# Designing a minibinder against the molecular chaperone Tir

The target is the molecular chaperone Tir from unclassified Verrucomicrobiota, possibly a single domain of it.

Target sequence: MITDAVQQFCQQYGLSGVSMEEGASLNLIIDSIGTLQLDHKAPHFLIGLSKKVENPYLLNARKILARAHFKEPRIKPLHAQLHDDILGFYFIFEEQEIDPSVLSNALDSLTELMSQVFESL

Starting binder sequence: MIKIETIEVTVPDPDDGGKLKKVTAVVALDEDTGEFNALFIDGYLTPSLFIEAVAGVREYLKQ

This is the structural model for those sequences.
């Protein structure tokens, strides 16, 4: 169940009392990591991490994609969006793939990628 | 090695009554397999339109 998986996942990261209904969107601010975005758009589920970049003009598609591209992808193809000064990274799952472990692994990957991009600036 | 390509797709926007929207995506492909491994959007897409854009790019690459 998506609702139970999201609840268990959020508890892992110290986010108690989180409830997500079908079709809902959640944006959760995680200290020092960024804004976690969860969107249940049946039959898909989107999980993403976004963060403000002070100098967005130092980023371009090639730099972002070079870091987002995994030689041996371990989860799913990863997608990126740069809107004004907000850089976001996202995974798109089929809703039946979602469990707490999948969400945790996705967030870990997004966090590491975001950190790598910020360190390169 | 990655191959970077710019792809334009036209997809329906679920958040705007299914209106067709042109989305330009920059895509990273594995040169050895030709597989789609990463996609970049310069701009904002709602979650629904973003999902449609990814699907549209995947369909484009099958051709």

Every structure and change in binding described here is a computer's prediction, not an experimental observation.

## The binder's third strand

What happens if the binder takes lysine in place of Ala38, isoleucine in place of Leu39 and threonine in place of Ile51? Predicted affinity falls sharply, and the complex can no longer be modelled reliably. Originally, Ala38 rests against the target's Ala68, Leu39 forms backbone hydrogen bonds with target Leu78 and Ala80, and Ile51, in the binder's helix, meets target Lys41, His44 and Ile92. A long charged side chain may crowd the strand pairing, and threonine offers less nonpolar surface, but neither substitution is tested alone. The starting sequence remains the working design.

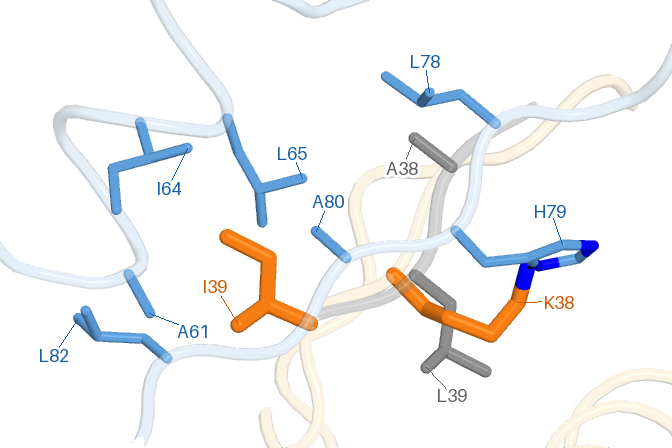
Isoleucine in place of Leu39 and lysine in place of Ala38 near target Leu65, Leu78 and Ala80, with old side chains gray, new ones orange and target residues blue. Dashes in these pictures mark polar contacts in a single prediction; the discussion ignores those that don't recur across predictions.

How does the third strand respond to aspartate in place of Asn37, isoleucine in place of Leu39 and phenylalanine in place of Ile41? This version is a poorer predicted binder. Asp37 adds a hydrogen bond to target His69, and the backbone pairing at all three positions survives. However, Phe41 lacks isoleucine's contact with target Gln81, and the binder's Phe36 leaves target His79. Those losses may outweigh the new bond.

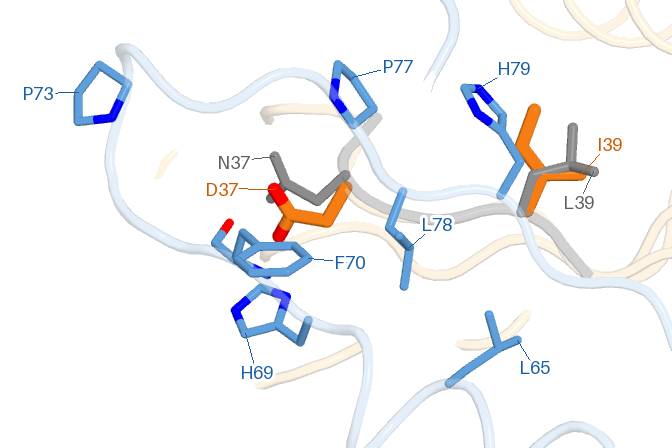
Aspartate in place of Asn37 and isoleucine in place of Leu39, with target His69, Leu78 and His79.

What about isoleucine in place of Leu39 together with leucine in place of Phe40? The ranking hardly moves, and the working design stays. Phe40 had occupied a nonpolar patch formed by target Ala61, Ile64, Leu65, Ala80 and Leu82. Now Ile39 covers most of it, while Leu40 pairs its backbone with target Ala80 and Leu82. The strand appears to slide by one residue, so that a different hydrophobic side chain does much the same job.

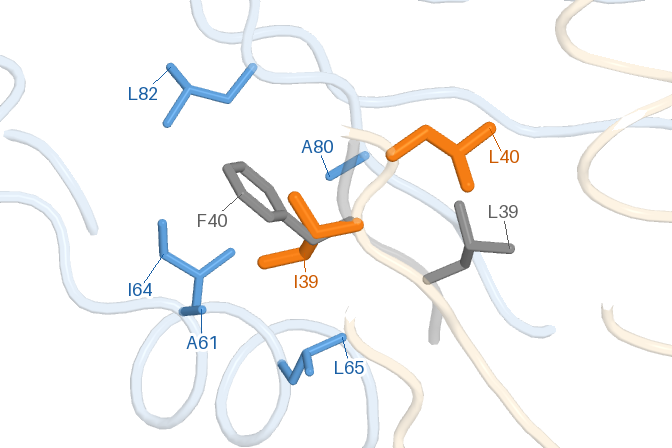
Leucine in place of Phe40 and isoleucine in place of Leu39 by target Ala61, Ile64 and Leu65, with the old binder overlaid on the new pose.

## The helix, the loops and neighbouring strands

What follows from tyrosine in place of Leu45 and phenylalanine in place of Val54? The pair is expected to hurt badly, and no dependable binding arrangement emerges. Leu45, in the loop before the helix, had bonded to target Gln81 through its backbone, while Val54 sat against target His79 and Ile92. An aromatic ring may be too bulky at either site, though the step cannot tell us which.

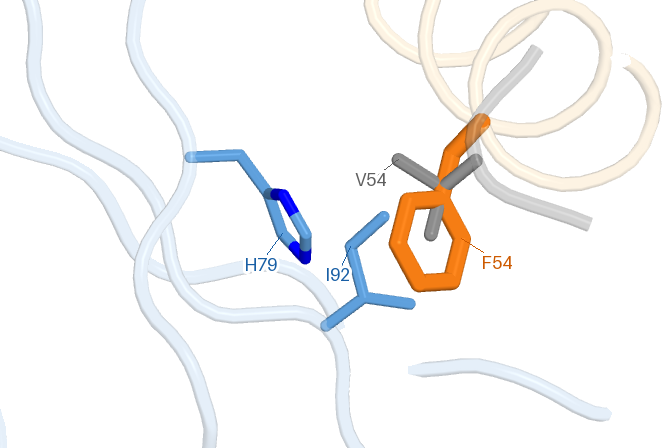
Phenylalanine in place of Val54, with target His79 and Ile92.

Suppose the binder carries valine in place of Ala28, on its second strand, and leucine in place of Phe36, in a loop: how does it fare? It ranks lower. Val28 meets target Leu65 just as alanine did, but Leu36 lies against target Pro77 instead of His79. The binder's Ile4, Asn37 and Ala38 also lose their hold on target Leu65, His69 and Ala68, respectively, suggesting a looser fit along that side.

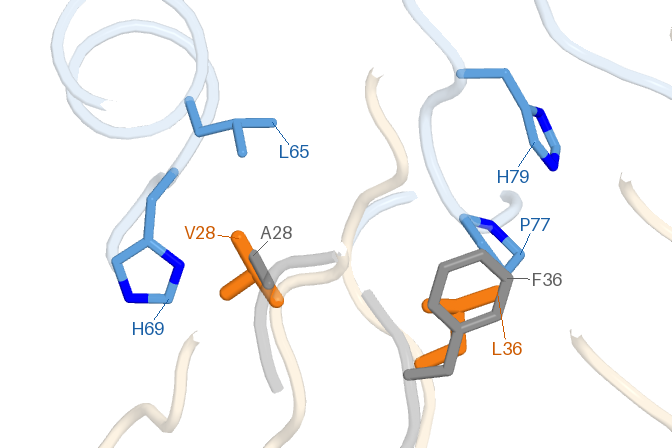
Valine in place of Ala28 and leucine in place of Phe36, with target Leu65, Pro77 and His79.

Where do threonine in place of Tyr44 and tryptophan in place of Phe50 lead? The result is inferior by the score. Thr44 hydrogen-bonds to target His83, where tyrosine had simply leaned against it. Trp50 keeps phenylalanine's partners, target His79 and Tyr90, and also reaches Leu46, Ala80 and Gln81. Meanwhile the strand pairing rearranges, and the binder's Ile2 and Ile4 leave target His69 and Leu65. A wider footprint at one position may come at a cost elsewhere.

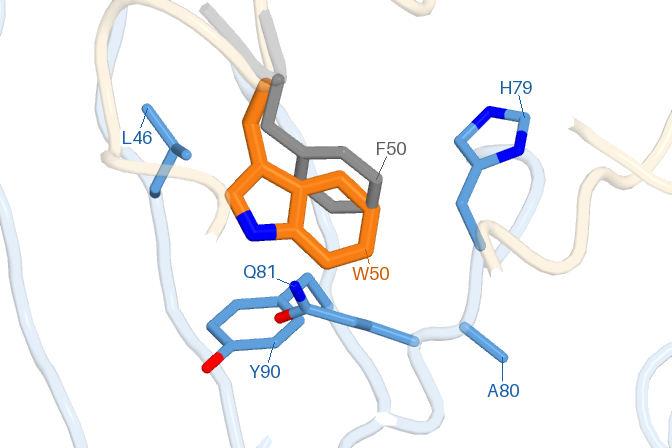
Tryptophan in place of Phe50 among target Leu46, His79, Gln81 and Tyr90.

What is the effect of glycine in place of Leu39, leucine in place of Ile41 and alanine in place of Leu45? Predicted affinity is essentially level, so none is kept. Gly39 and Leu41 only graze the target, giving up their backbone pairing, and Ala45 loses the bond to target Gln81. New hydrogen bonds from the binder's Asn37 and Ala38 to target Leu78 and His79 may compensate.

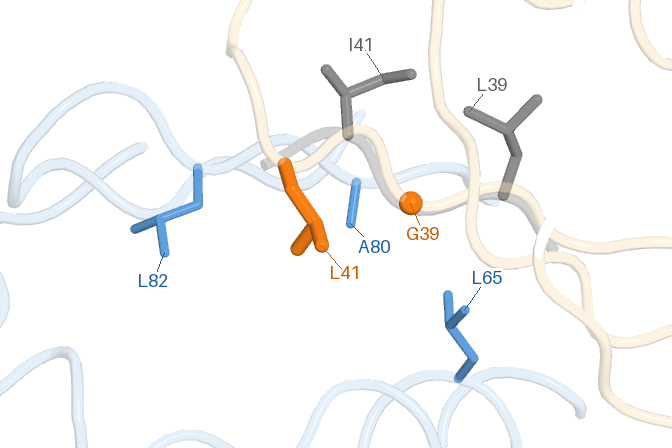
Glycine in place of Leu39 and leucine in place of Ile41 near target Leu65, Ala80 and Leu82, with the old binder overlaid on the new pose.

How does the helix take tyrosine in place of Phe50 and isoleucine in place of Val54? The design ranks about the same and is set aside. Tyr50, with its added hydroxyl, bonds to the backbone of target His79 and Tyr90 and extends to Leu46 and Ile92. Ile54 keeps valine's partners. The gains are perhaps cancelled by the binder's Asn37 losing its backbone pairing and by Ile4 and Ala38 losing contact with target Leu65 and Ala68.

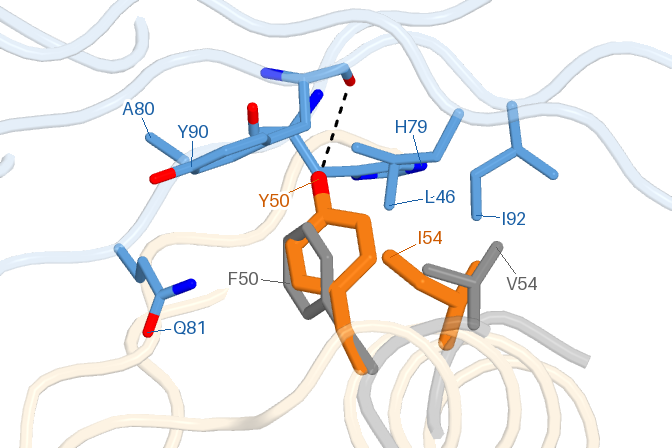
Tyrosine in place of Phe50 and isoleucine in place of Val54, with target His79, Tyr90 and Ile92.

## Binder position 38 and the approach to the helix

What comes of tryptophan in place of Ala38 and valine in place of Pro47? Predicted affinity falls a long way. Despite its size, Trp38 merely brushes target Leu65 and Leu78, where alanine had nestled against Ala68. Val47 keeps proline's contact with target Asp39 and adds Lys41 and Leu46. The large ring may find no room to settle, or the helix may miss proline's rigidity.

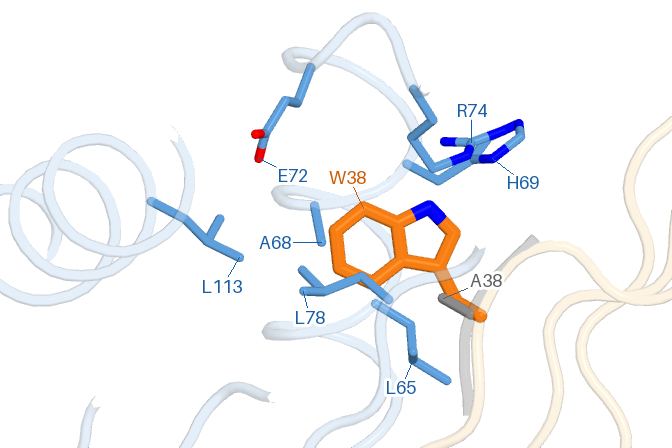
Tryptophan in place of Ala38 near target Leu65, Ala68 and Leu78.

And how do glutamine in place of Ala38, phenylalanine in place of Asp42 and phenylalanine in place of Leu45 compare with the working design? Together they are expected to hurt. Locally they look productive: Gln38 hydrogen-bonds to target His69, Phe42 meets Leu82 more fully than aspartate did, and Phe45 lies against Gln81 instead of bonding to it. Yet the binder's Ile4 and Val26 leave target Leu65, and its Asn37 loses backbone pairing. Every enlargement of position 38 so far accompanies a decline, which suggests limited space.

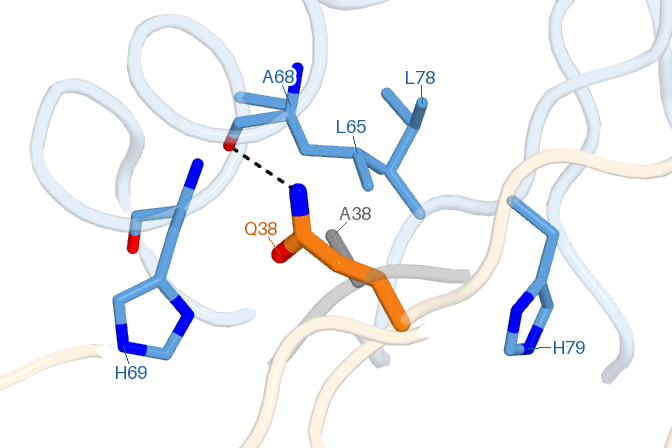
Glutamine in place of Ala38, with target Ala68 and His69.

## The face of the target's sheet and its edge

What does the binder make of phenylalanine in place of Tyr44, methionine in place of Phe50 and alanine in place of Gly56? It is a better predicted binder, and this becomes the working design. Phe44 stays on target His83 and adds Gln81. Met50 keeps target Tyr90 and trades His79 for Gln81. The strand also shifts, with the binder's Ala38 now pairing with target Ala80. Flexible methionine may fit the sheet more easily than a ring, and Ala56, which has no lasting target contact, may steady the helix. Their contributions cannot be separated.

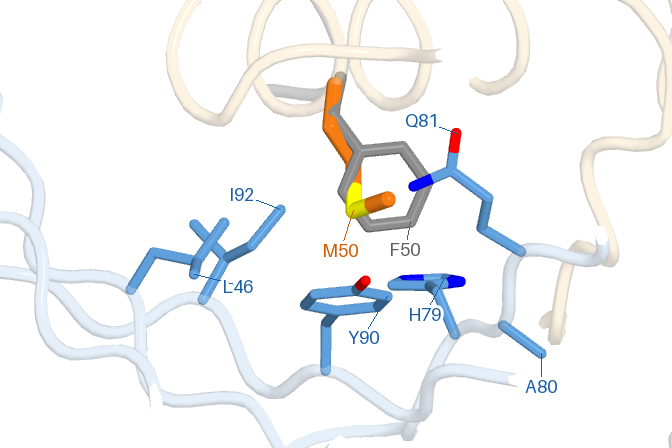
Methionine in place of Phe50, with target His79, Gln81 and Tyr90.

From this new base, what happens with valine in place of Ala28, histidine in place of Gly43 and isoleucine in place of Val54? The variant ranks lower. Val28 adds target His69 to its contact with Leu65, His43 skims Gln81 and His83 as glycine did, and Ile54 remains on His79 and Ile92. These contacts do not explain the decline. The loop may need a backbone shape that glycine adopts more readily.

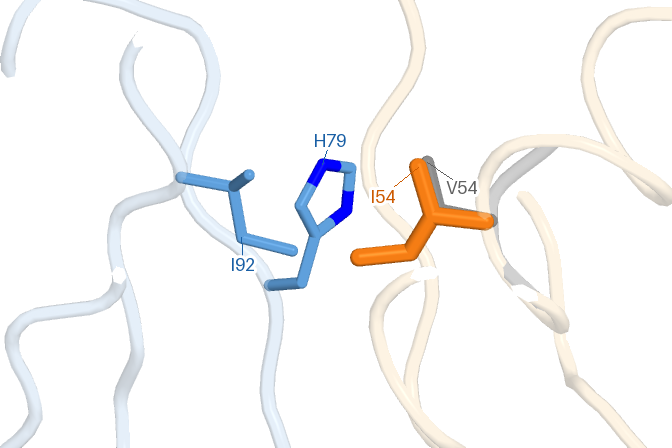
Isoleucine in place of Val54, with target His79 and Ile92.

Does it matter if there is valine in place of Leu39, leucine in place of Phe44 and valine in place of Leu45? By the score it makes little difference, and the working design stands. In the shifted strand, Leu39 faces target Ala61, Leu65 and Ala80, and valine does likewise, exchanging Gln81 for Ile64. Leu44 keeps target His83 but not Gln81, and Val45 preserves the backbone bond to Gln81. These similar nonpolar side chains seem broadly interchangeable.

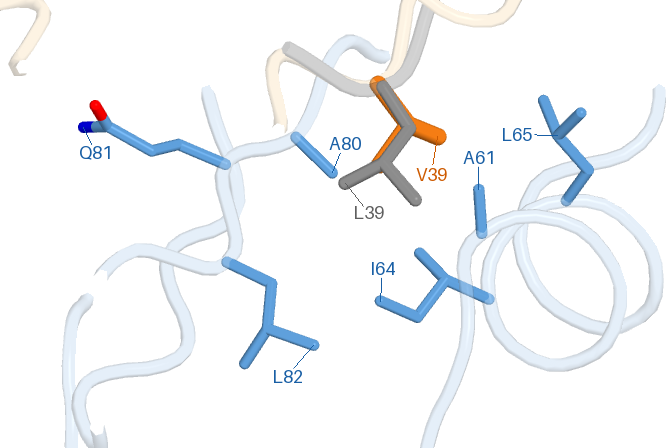
Valine in place of Leu39, with target Ala61, Ile64, Leu65 and Ala80.

Next, what about leucine in place of Asn37, serine in place of Leu39 and phenylalanine in place of Ile41? Predicted affinity rises, and all three join the working design. The strand returns to roughly its original alignment. Leu37 pairs its backbone with target Leu78, and Phe41, where isoleucine had only skimmed Leu82, pairs with Ala80. Ser39 leaves the nonpolar patch, pairs with target Leu78 and Ala80, and hydrogen-bonds to His79. A small polar side chain plausibly favors facing that histidine, although this step does not isolate it.

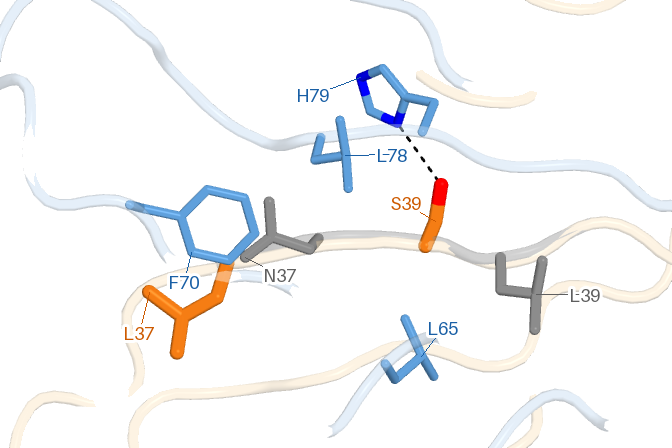
Serine in place of Leu39 and leucine in place of Asn37 by target Leu78 and His79, with the old binder overlaid on the new pose.

How does the interface respond to valine in place of Phe36 and alanine in place of Met50? The design is far inferior by the score. Phe36 had covered target Pro77 and His79, whereas valine scarcely reaches Pro77. Ala50 retains target Tyr90 but loses Gln81, and the binder's Ile4 and Ala28 come away from target Leu65. Shortening both side chains probably leaves too little nonpolar surface buried.

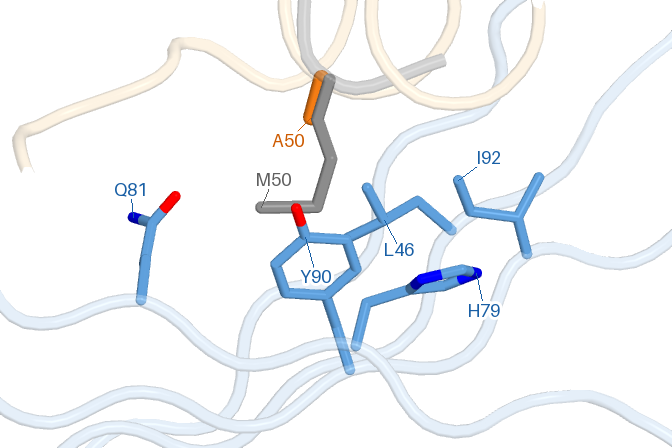
Alanine in place of Met50, with target Gln81 and Tyr90.

## The second and third strands and their surroundings

What do threonine in place of Val26 and glutamate in place of Asp30, both on the second strand, bring? They are expected to help, and both are carried forward. Threonine, similar in shape to valine, touches the same target residues, Ala61 and Leu65. Neither acid at position 30 makes steady contact with the target. The contacts therefore offer no explanation, though threonine and glutamate are both reasonable strand residues.

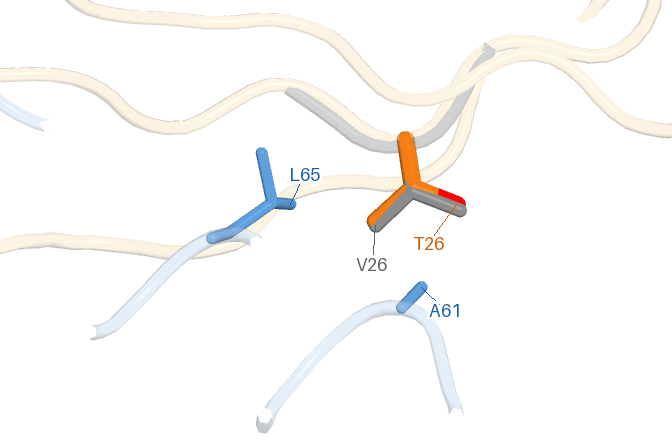
Threonine in place of Val26, with target Ala61 and Leu65.

What if the next step puts valine in place of Thr26, histidine in place of Leu37 and leucine in place of Ser39? The design ranks much lower. Val26 keeps threonine's contacts, and His37, like leucine, lies against target His69 and pairs with Leu78. Leu39 retains the backbone pairing but cannot make serine's side-chain hydrogen bond to target His79, and the binder's Phe36 loses that histidine too. Disturbance around it is a plausible cause.

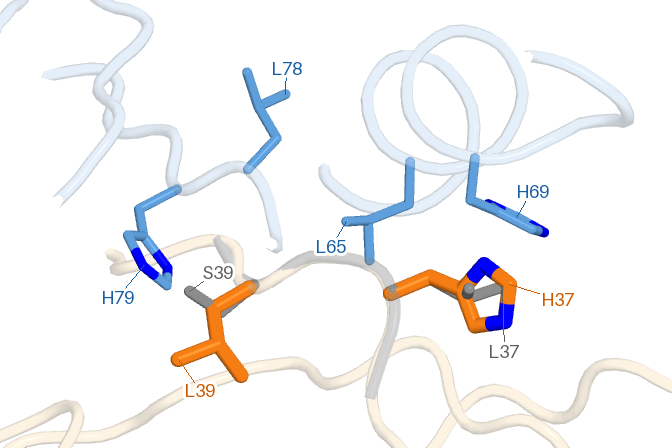
Leucine in place of Ser39 and histidine in place of Leu37, with target His69, Leu78 and His79.

How do leucine in place of Ser39, tyrosine in place of Phe44 and phenylalanine in place of Met50, all starting residues, perform now? They give a much poorer predicted binder. Tyr44 still meets target His83, and Phe50 spreads beyond methionine's contacts to target Leu46, His79 and Ile92. Again, though, serine's hydrogen bond and the contact from the binder's Phe36 to target His79 disappear. Extra contacts nearby do not seem to replace them.

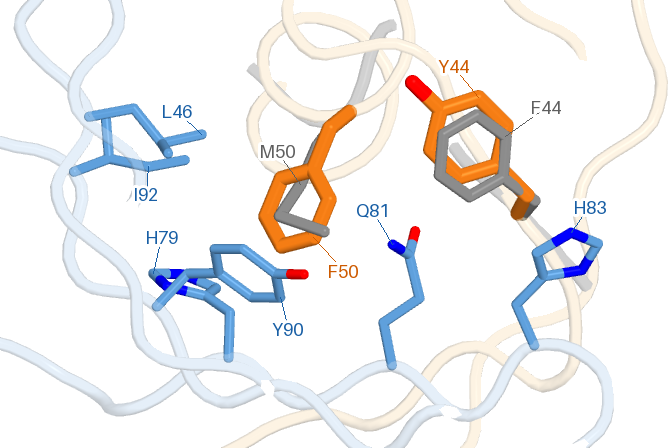
Phenylalanine in place of Met50 and tyrosine in place of Phe44, with target His79, His83 and Tyr90.

What results from serine in place of Leu37 with leucine in place of Ser39? Predicted affinity falls. Ser37 hydrogen-bonds to target His69 and Leu78, but the backbone-to-backbone pairing at both positions is lost as Leu39 moves onto target Ala61, Leu65 and Ala80. The strand seems to have slipped again. Each return to Leu39 accompanies a decline, supporting a role for serine, although other substitutions always come with it.

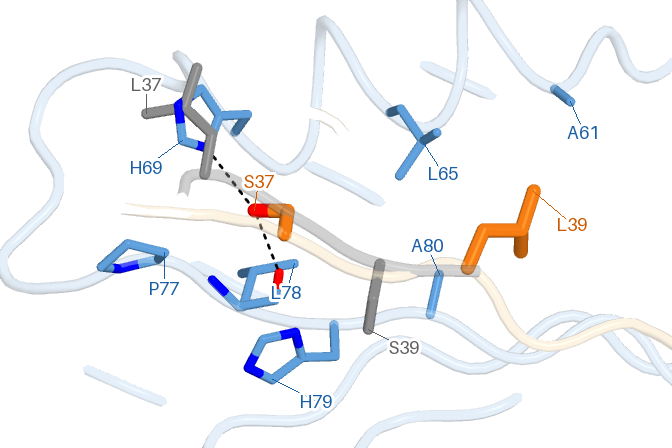
Serine in place of Leu37 and leucine in place of Ser39 near target Leu65, His69 and His79, with the old binder overlaid on the new pose.

## The whole interface

The best design overall is the working design that acquired Thr26 and Glu30, and it also carries Leu37, Ser39, Phe41, Phe44, Met50 and Ala56. It ranks far higher than the start, with a confidently modelled interface.

Final binder sequence: MIKIETIEVTVPDPDDGGKLKKVTATVALEEDTGEFLASFFDGFLTPSLMIEAVAAVREYLKQ

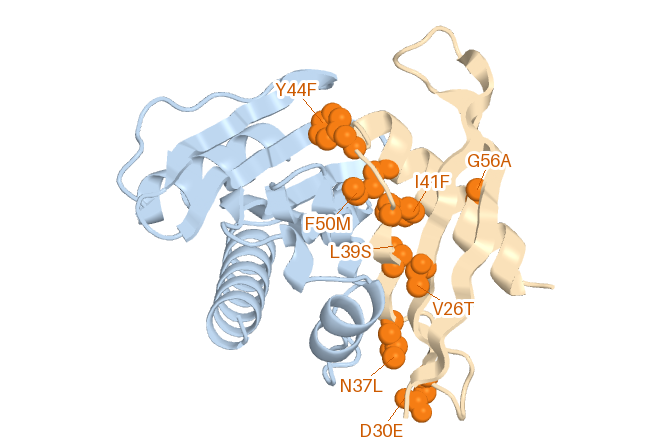
The final complex, with the target pale blue, the binder pale orange and side chains that differ from the start as orange spheres.

The predictions favor a binder strand, positions 37 to 41, paired with target Leu78 and Ala80. Along it, they favor leucine at 37 against target His69, small alanine at 38, serine at 39 bonding to target His79, and phenylalanine at 40 filling the patch around target Ala61, Ile64 and Leu65. The binder's Phe36 and Phe41 flank target His79, while its Thr26 and Ala28 cover target Leu65.

On the target's sheet, the preferred side chains are nonpolar and mostly moderate in size: the binder's Met50 against target Gln81 and Tyr90, and its Ile51 and Val54 against target Ile92. In the loop, its Phe44 meets target His83.

The predictions argue against enlarging binder positions 28 or 38, shrinking 36, putting alanine or tryptophan at 50 or a ring at 54, and restoring leucine at 39. Because substitutions always came in groups, these preferences are inferences. Added contacts alone do not earn a higher rank, so check what each substitution does to the strand pairing and to the fit around target His79.